Student: The target is a PadR family transcriptional regulator from Thermomonosporaceae.

Target sequence: MRSVVRLLQPCLLLLLSERPGHGYALIEHLRSFGLLLQDDPGAVYRALRELERRGLVEARWEPNPAGPARKVYSITGPGLAALTDWARDLEALRKLLDSYMSRYQSLASAWFGHSSSRGLWAP

Starting binder sequence: SQEEKEAILDRIESYILSQGFSVMMYYPDNKDKDPEKAEKKRKEYFSFYLGPDYEGPDLDPDDEDYDDKAMNYYMSKLRARLKKLRAEILAQ

A model of the two together, with the target as the first chain:
């Protein structure tokens, strides 16, 4: 769970690299990634605040004729650079996870292969 | 159809939650500039959905995490209210 929260900033930058967005739309998109298994808008607020503090995103308030004004975020040039760095780190993690799963699947195949109806030493 | 009814409710609930989140973002961004407007906007929005005698969170405003915790408090209350309203609407 804590590892998923650490991915909030990279995923927010990725979403904002595609187009500007307001906070709740970003929450809904993060949920579609499977990153928000429980509602935690405070964590998303904290991530957006930190990205803004670091100058990786910028924000402006837009009027909303149907209700309260919305804070709309946009990625910055430094934000795009940070996204590239994080993409490199995530690719390294993906390779590690792939190696783990490949090794596990080989072991699981051996275990369940032995339990086949053909017996222990089936060809 | 029931599927269409639930889709409409999903859209309405998402809209209300989006407004609540924006109201919660407005307060920390604007409380130094215009604290009365920031507090009024928050109180009016949440009083409408949670009732006029709605109680705010028991949180220290000087807490470093106040805004995060307040966000979670108010949004949790709003979601609970919407869940109850959804159940009442679908029971008709």
């Amino acid at each position: 769970m804590r590892s998923v929260v650490r991915l909030l900033q990279p995923c927010l930058l990725l979403l904002l690299s595609e187009r500007p967005g307001h906070g709740y739309a970003l929450i809904e998109h993060l949920r579609s990634f499977g990153l928000l298994l429980q509602d935690d808008p405070g964590a998303v607020y904290r991530a957006l605040r930190e990205l803004e503090r670091r100058g990786l995103v910028e924000a402006r308030w837009e009027p909303n004729p149907a209700g309260p004004a919305r804070k709309v975020y946009s990625i910055t040039g430094p934000g795009l650079a940070a996204l590239t760095d994080w993409a490199r780190d995530l690719e390294a993690l993906r390779k590690l996870l792939d190696s783990y799963m490949s090794r596990y699947q080989s072991l699981a195949s051996a275990w369940f292969g032995h339990s086949s109806s053909r017996g222990l030493w089936a060809p | 159809s029931q599927e269409e009814k639930e889709a409409i409710l999903d859209r309405i609930e998402s809209y209300i939650l989006s407004q609540g989140f924006s109201v919660m973002m407005y307060y920390p961004d604007n409380k130094d500039k215009d604290p009365e407007k920031a507090e009024k906007k928050r109180k009016e929005y949440f009083s409408f959905y949670l009732g006029p005698d709605y109680e705010g969170p028991d949180l220290d405003p000087d807490d470093e995490d106040y805004d995060d915790k307040a966000m979670n408090y108010y949004m949790s209350k709003l979601r609970a209210r919407l869940k109850k309203l959804r159940a009442e609407i679908l029971a008709q």

Tutor: Every structure and every effect on binding here is computed, not measured.

Student: Is the binder variant P28F worth synthesizing if my goal is tighter binding?

Tutor: Yes, likely worth it: the predicted gain is large, and it becomes the running best. In the binder's first helix, F28 rests against target Y45, as proline did. Binder F21 now reaches that tyrosine too, and binder D67 gains a salt bridge to target R49, while contacts with target A66 and D39 loosen. Plausibly, a larger hydrophobic side chain covers Y45 better, or the helix benefits from losing a proline.

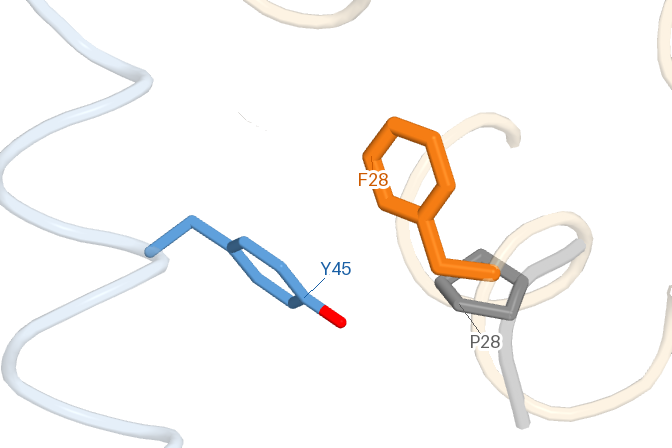
P28F beside target Y45, with the old side chain gray, the new one orange and target residues blue. Here and below, any dashes link polar atoms that lie close in one sampled model; only those that persist from model to model count as bonds in the text.

Student: Is Y26F harmful or helpful?

Tutor: Neither, according to the prediction, so the running best keeps Y26. Both rings lie against target W61 from the first helix, which suggests that the hydroxyl adds little.

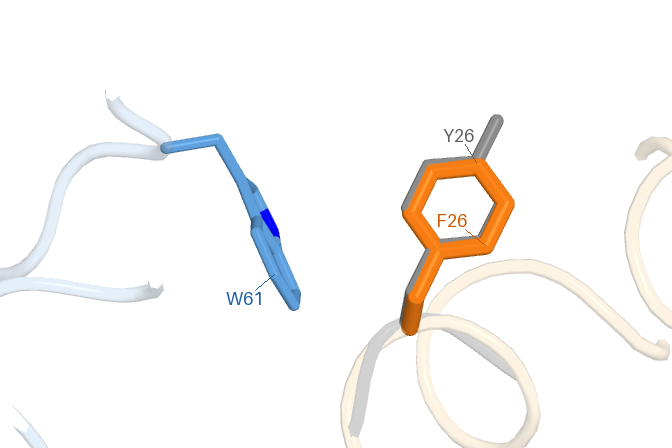
Y26F beside target W61.

Student: Summarise the binding consequence of S18G.

Tutor: Predicted binding is unaltered, and the mutation is not kept. S18, in the first helix, sits against target Y24, whereas glycine hardly reaches it. That small contact seems dispensable.

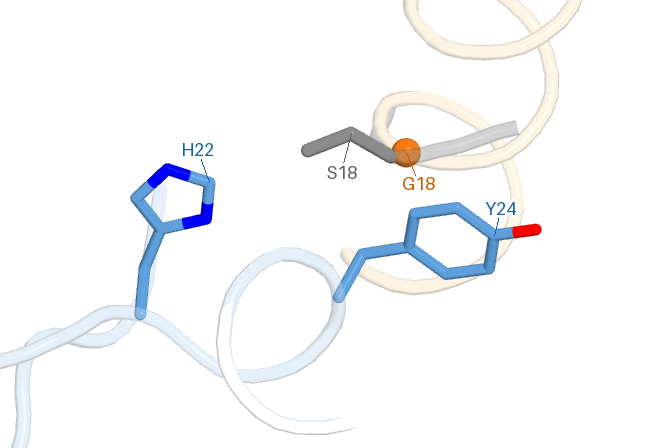
S18G with target H22 and Y24.

Student: Should M71H be considered a downgrade from the running best?

Tutor: Yes, a large predicted downgrade. M71, in the third helix, nestles against target P41, G42 and Y45. With histidine, the binder cannot be placed reliably, so there are no new contacts to read. A rigid, polar ring may be a poor substitute for a flexible hydrophobic chain on that surface.

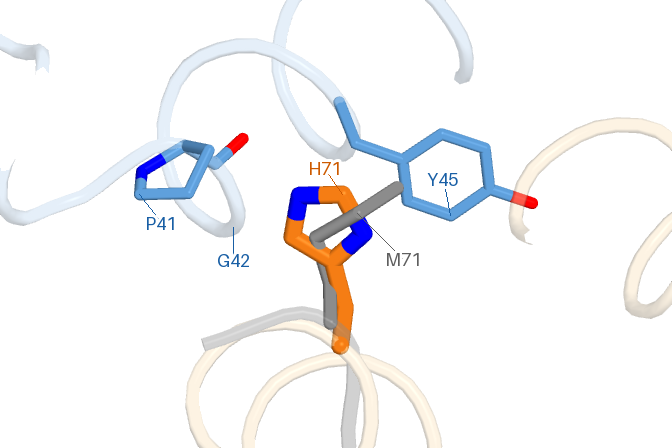
M71H laid onto the earlier design's pose, with target P41, G42 and Y45.

Student: Does mutating the binder's own tyrosine, Y45R, retain, exceed or fall short of the binding of the running best?

Tutor: It is predicted to retain it. This second-helix tyrosine has no consistent contact with the target. Arginine reaches target P68, and binder Y15 regains its contact with target A66, but these bring no evident benefit, so the tyrosine stays.

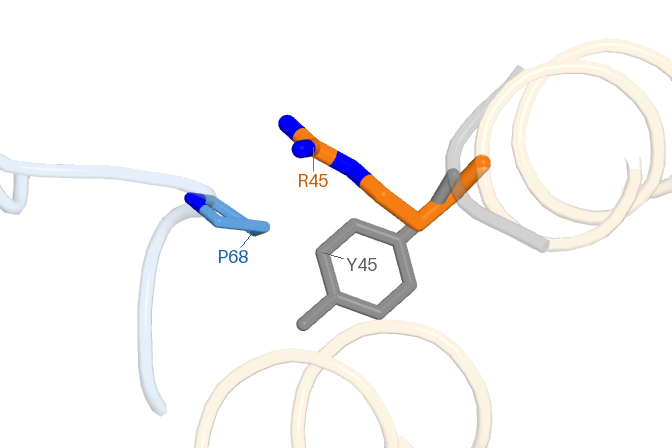
Binder Y45R near target P68.

Student: If D68E were made, would you call the result a stronger or weaker binder?

Tutor: Much weaker, as modelled. D68, in the third helix, lies against target G42 and R46 and forms a salt bridge with that arginine. The glutamate variant yields no trustworthy bound arrangement. Since the charge is unchanged, I infer that length matters: an extra methylene may not fit so close to the target helix.

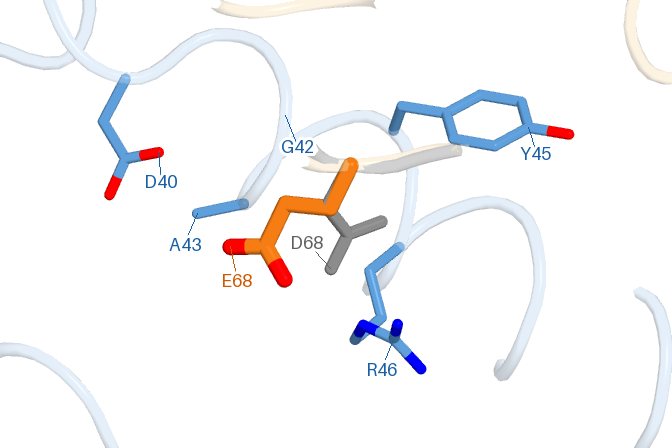
D68E laid onto the earlier design's pose, with target D40, G42, A43, Y45 and R46.

Student: Would Y15E be worth making for tighter binding?

Tutor: Yes, likely: predicted binding improves, and this becomes the running best. Y15, in the first helix, only grazes the target loop at A66 and G67, while E15 forms a salt bridge with target R70. An acid suits that neighbour, but the mutation also removes a bulky, poorly engaged ring, and this comparison cannot separate the two effects.

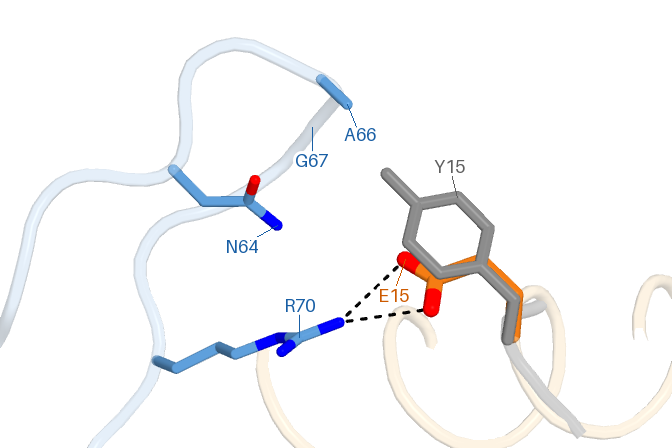
Y15E with target N64, A66, G67 and R70.

Student: Does M25F help or harm?

Tutor: It harms predicted binding, so it is dropped. M25 extends from the first helix to target Y45, W61 and K71. Phenylalanine keeps Y45 and K71 and touches target Y73, but loses W61; binder D67 also meets target Y45. The site may accommodate a slender, flexible chain better than a broad ring.

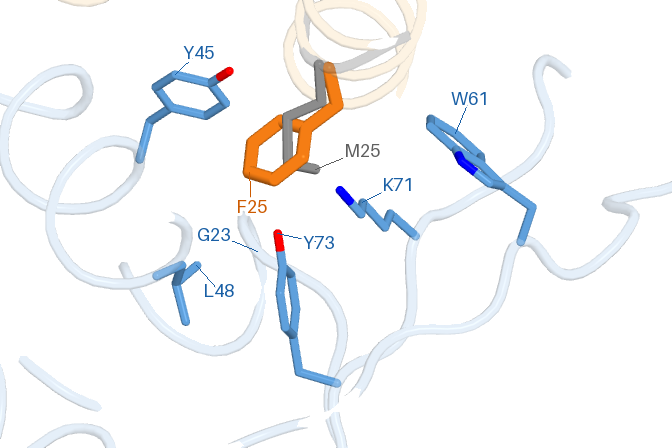
M25F with target G23, Y45, L48, W61, K71 and Y73.

Student: What does S18V mean for binding?

Tutor: Reduced binding is predicted. Serine touches target Y24, and valine adds target H22 and R70, so more contact is not automatically better. Its branched side chain may crowd this spot or sit less comfortably in the helix. Serine stays.

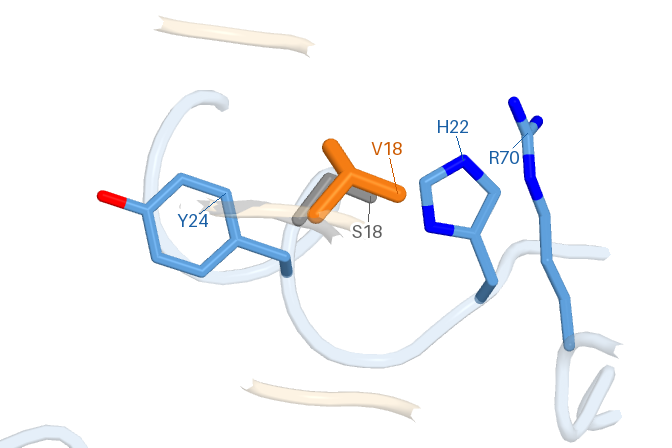
S18V with target H22, Y24 and R70.

Student: Would M25E be a step down from the running best?

Tutor: No, a predicted upgrade, and it becomes the running best. Glutamate preserves methionine's contacts with target Y45, W61 and K71 and adds a hydrogen bond to target Y73. Elsewhere, binder D65 forms a salt bridge with target R46, binder Y45 meets target P68, and binder D67 meets target Y45. A slender chain with a polar tip seems to suit this site, and nearby K71 may make the negative charge welcome.

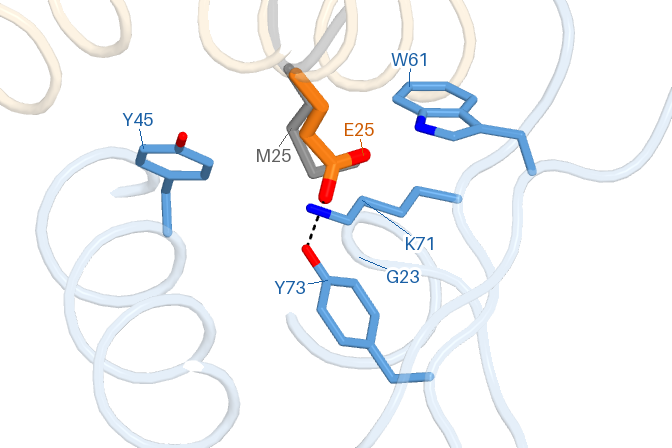
M25E with target G23, Y45, W61, K71 and Y73.

Student: Does F48K match, beat or trail the running best?

Tutor: It matches it in the prediction and is not carried forward. Neither residue at this second-helix position holds a contact with the target. Binder D67 slips away from target Y45, at no apparent cost.

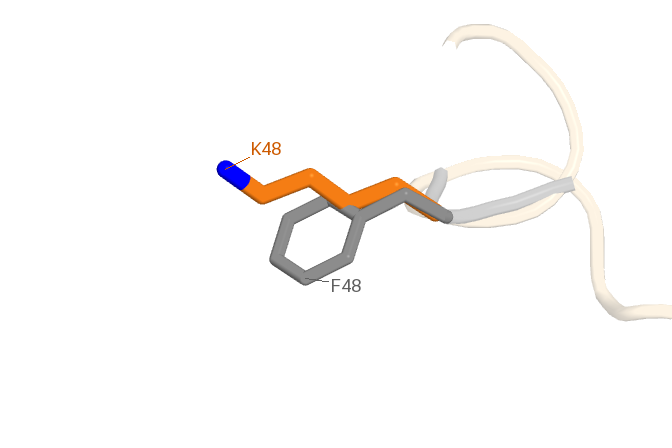
F48K, with no target residue close enough to draw.

Student: Would M71A make a stronger or weaker binder?

Tutor: Weaker, by the prediction. Alanine only brushes target P41 and G42 and no longer reaches target Y45, probably leaving bare the patch that methionine covers. Together with the histidine candidate, this suggests a need for both reach and a pliable, nonpolar chain.

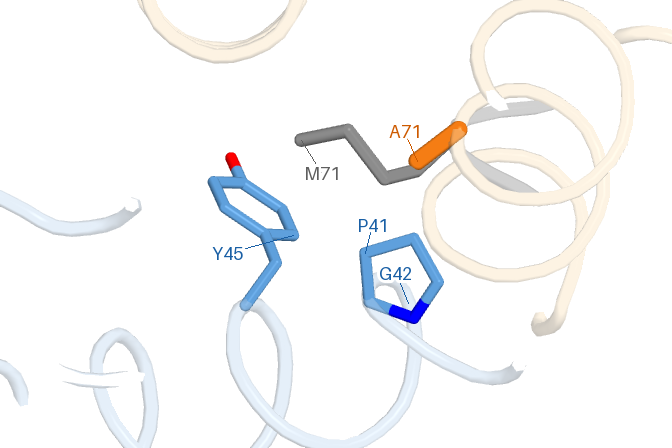
M71A with target P41, G42 and Y45.

Student: With E15 and E25 now in place, is Y26F worth synthesizing?

Tutor: Probably not; predicted binding looks unchanged. Phenylalanine again takes over tyrosine's contact with target W61, while binder D67 loses touch with target Y45. The hydroxyl still seems optional, and Y26 stays.

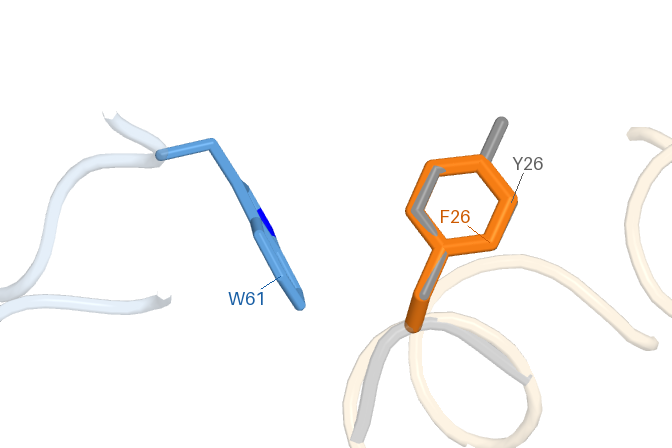
Y26F next to target W61.

Student: And is S18G harmful or helpful in this background?

Tutor: Neither, apparently, in the computed comparison. Glycine again gives up most of serine's contact with target Y24 and is not adopted. Set beside valine, it suggests that this position tolerates shrinking better than growing.

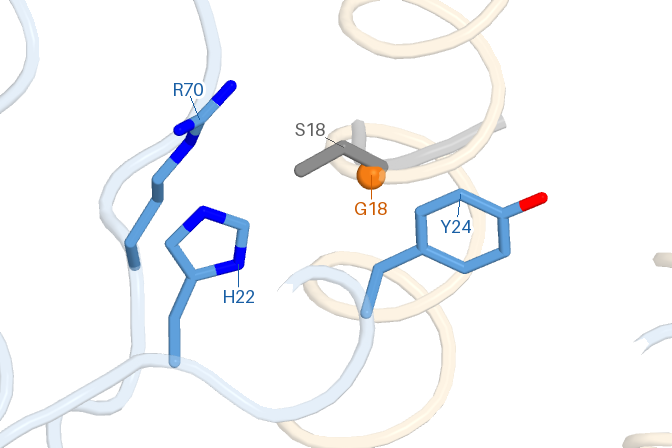
S18G with target H22, Y24 and R70.

Student: Sum up the effect of Y73W on the binder.

Tutor: Binding is expected to be unaltered, so the running best stands. Binder Y73 is in the third helix, but neither it nor tryptophan engages the target consistently. The larger ring presumably has nothing to offer the interface from there.

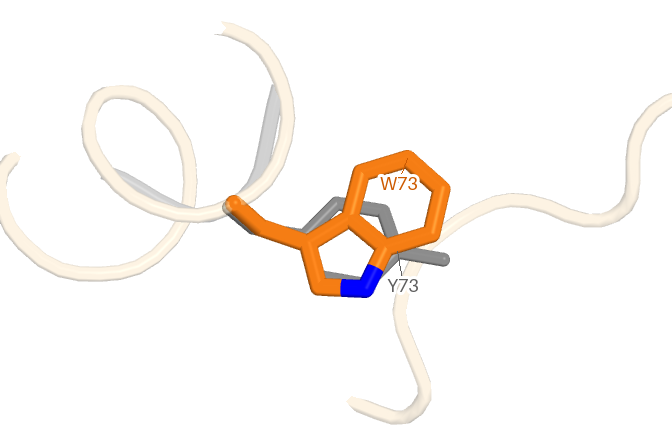
Binder Y73W, with no target residue close enough to draw.

Student: Should I count F28L as a downgrade?

Tutor: No, it is predicted to be a lateral move, and F28 stays. Leucine also leans on target Y45, while binder D29 switches its hydrogen bond from target W61 to Y45. So the earlier gain at this position probably does not depend on an aromatic ring.

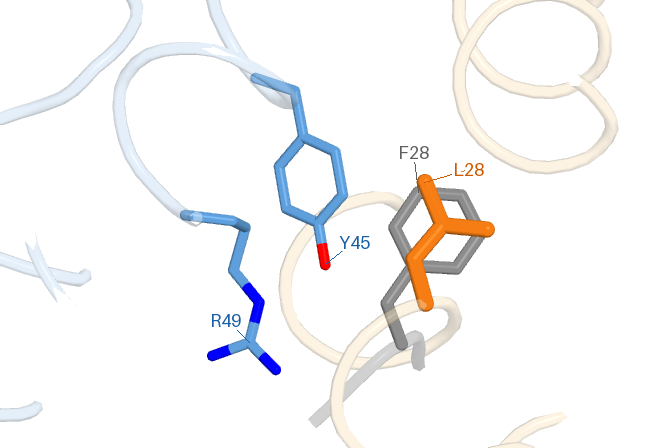
F28L with target Y45 and R49.

Student: Does M75I retain, exceed or fall short of the running best?

Tutor: It retains the modelled binding, without displacing the running best. M75, in the third helix, touches target Y24 and P41, and isoleucine keeps only P41. Hydrophobic contact with that proline may be enough here.

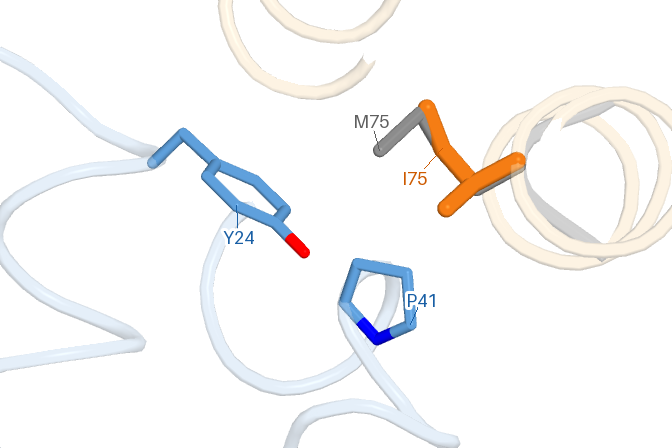
M75I with target Y24 and P41.

Student: Would E15S leave the binder stronger or weaker?

Tutor: Neither; predicted binding is comparable, and E15 stays. Serine gives up the salt bridge with target R70 and makes no lasting contact of its own. That bridge therefore looks dispensable, and the gain from Y15E may owe more to removing tyrosine, although the background now includes E25.

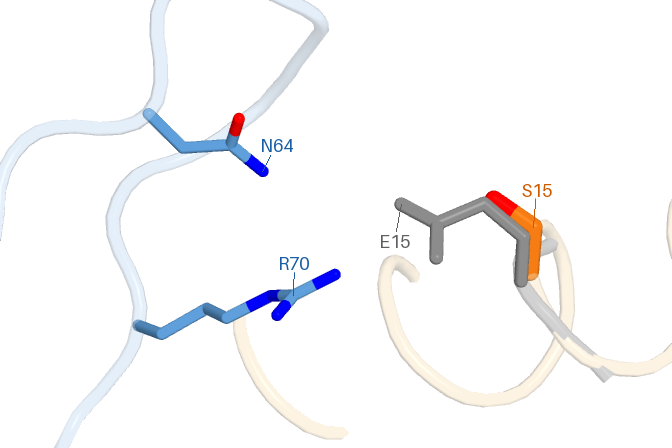
E15S with target N64 and R70.

Student: Which design is best overall?

Tutor: The one combining P28F, Y15E and M25E. Its predicted binding is far better than that of the starting design, and its interface is modelled with confidence.

Final sequence: SQEEKEAILDRIESEILSQGFSVMEYYFDNKDKDPEKAEKKRKEYFSFYLGPDYEGPDLDPDDEDYDDKAMNYYMSKLRARLKKLRAEILAQ

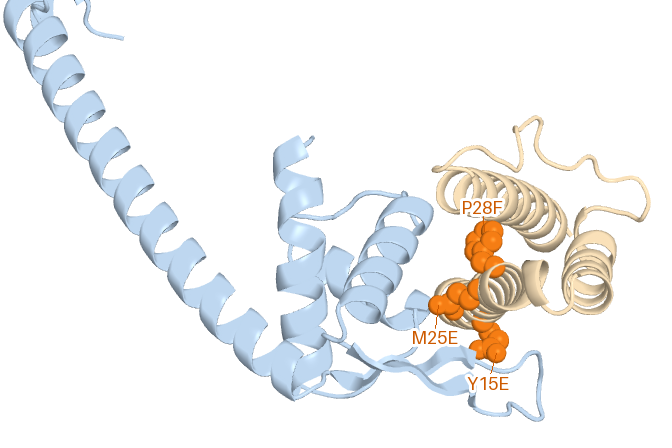
The final complex, with the target pale blue, the binder pale orange and the side chains that differ from the start as orange spheres.

Student: What does this target want from a binder?

Tutor: The predictions favor an interface carried by the binder's first and third helices, gathered around target Y45 and the neighbouring P41 and G42. On the first helix, they favor a sizeable hydrophobic residue at 28, phenylalanine or leucine, against Y45. At 25, they favor glutamate, which slips among target Y45, W61 and K71 and hydrogen-bonds to target Y73. Either tyrosine or phenylalanine serves at 26, position 18 does best staying small, and glutamate or serine suits 15.

On the third helix, they favor methionine at 71 and the short aspartate at 68, paired with target R46, while 75 accepts methionine or isoleucine. Binder F21 adds hydrophobic contact, and binder D29, D65 and D67 pair with target K71, R46 and R49 respectively, though no candidate tests these positions.

The predictions argue most strongly against histidine at 71, glutamate at 68 and proline at 28. They also disfavor alanine at 71, phenylalanine at 25, valine at 18 and tyrosine at 15. The mutations tried at binder positions 45, 48 and 73 make little predicted difference.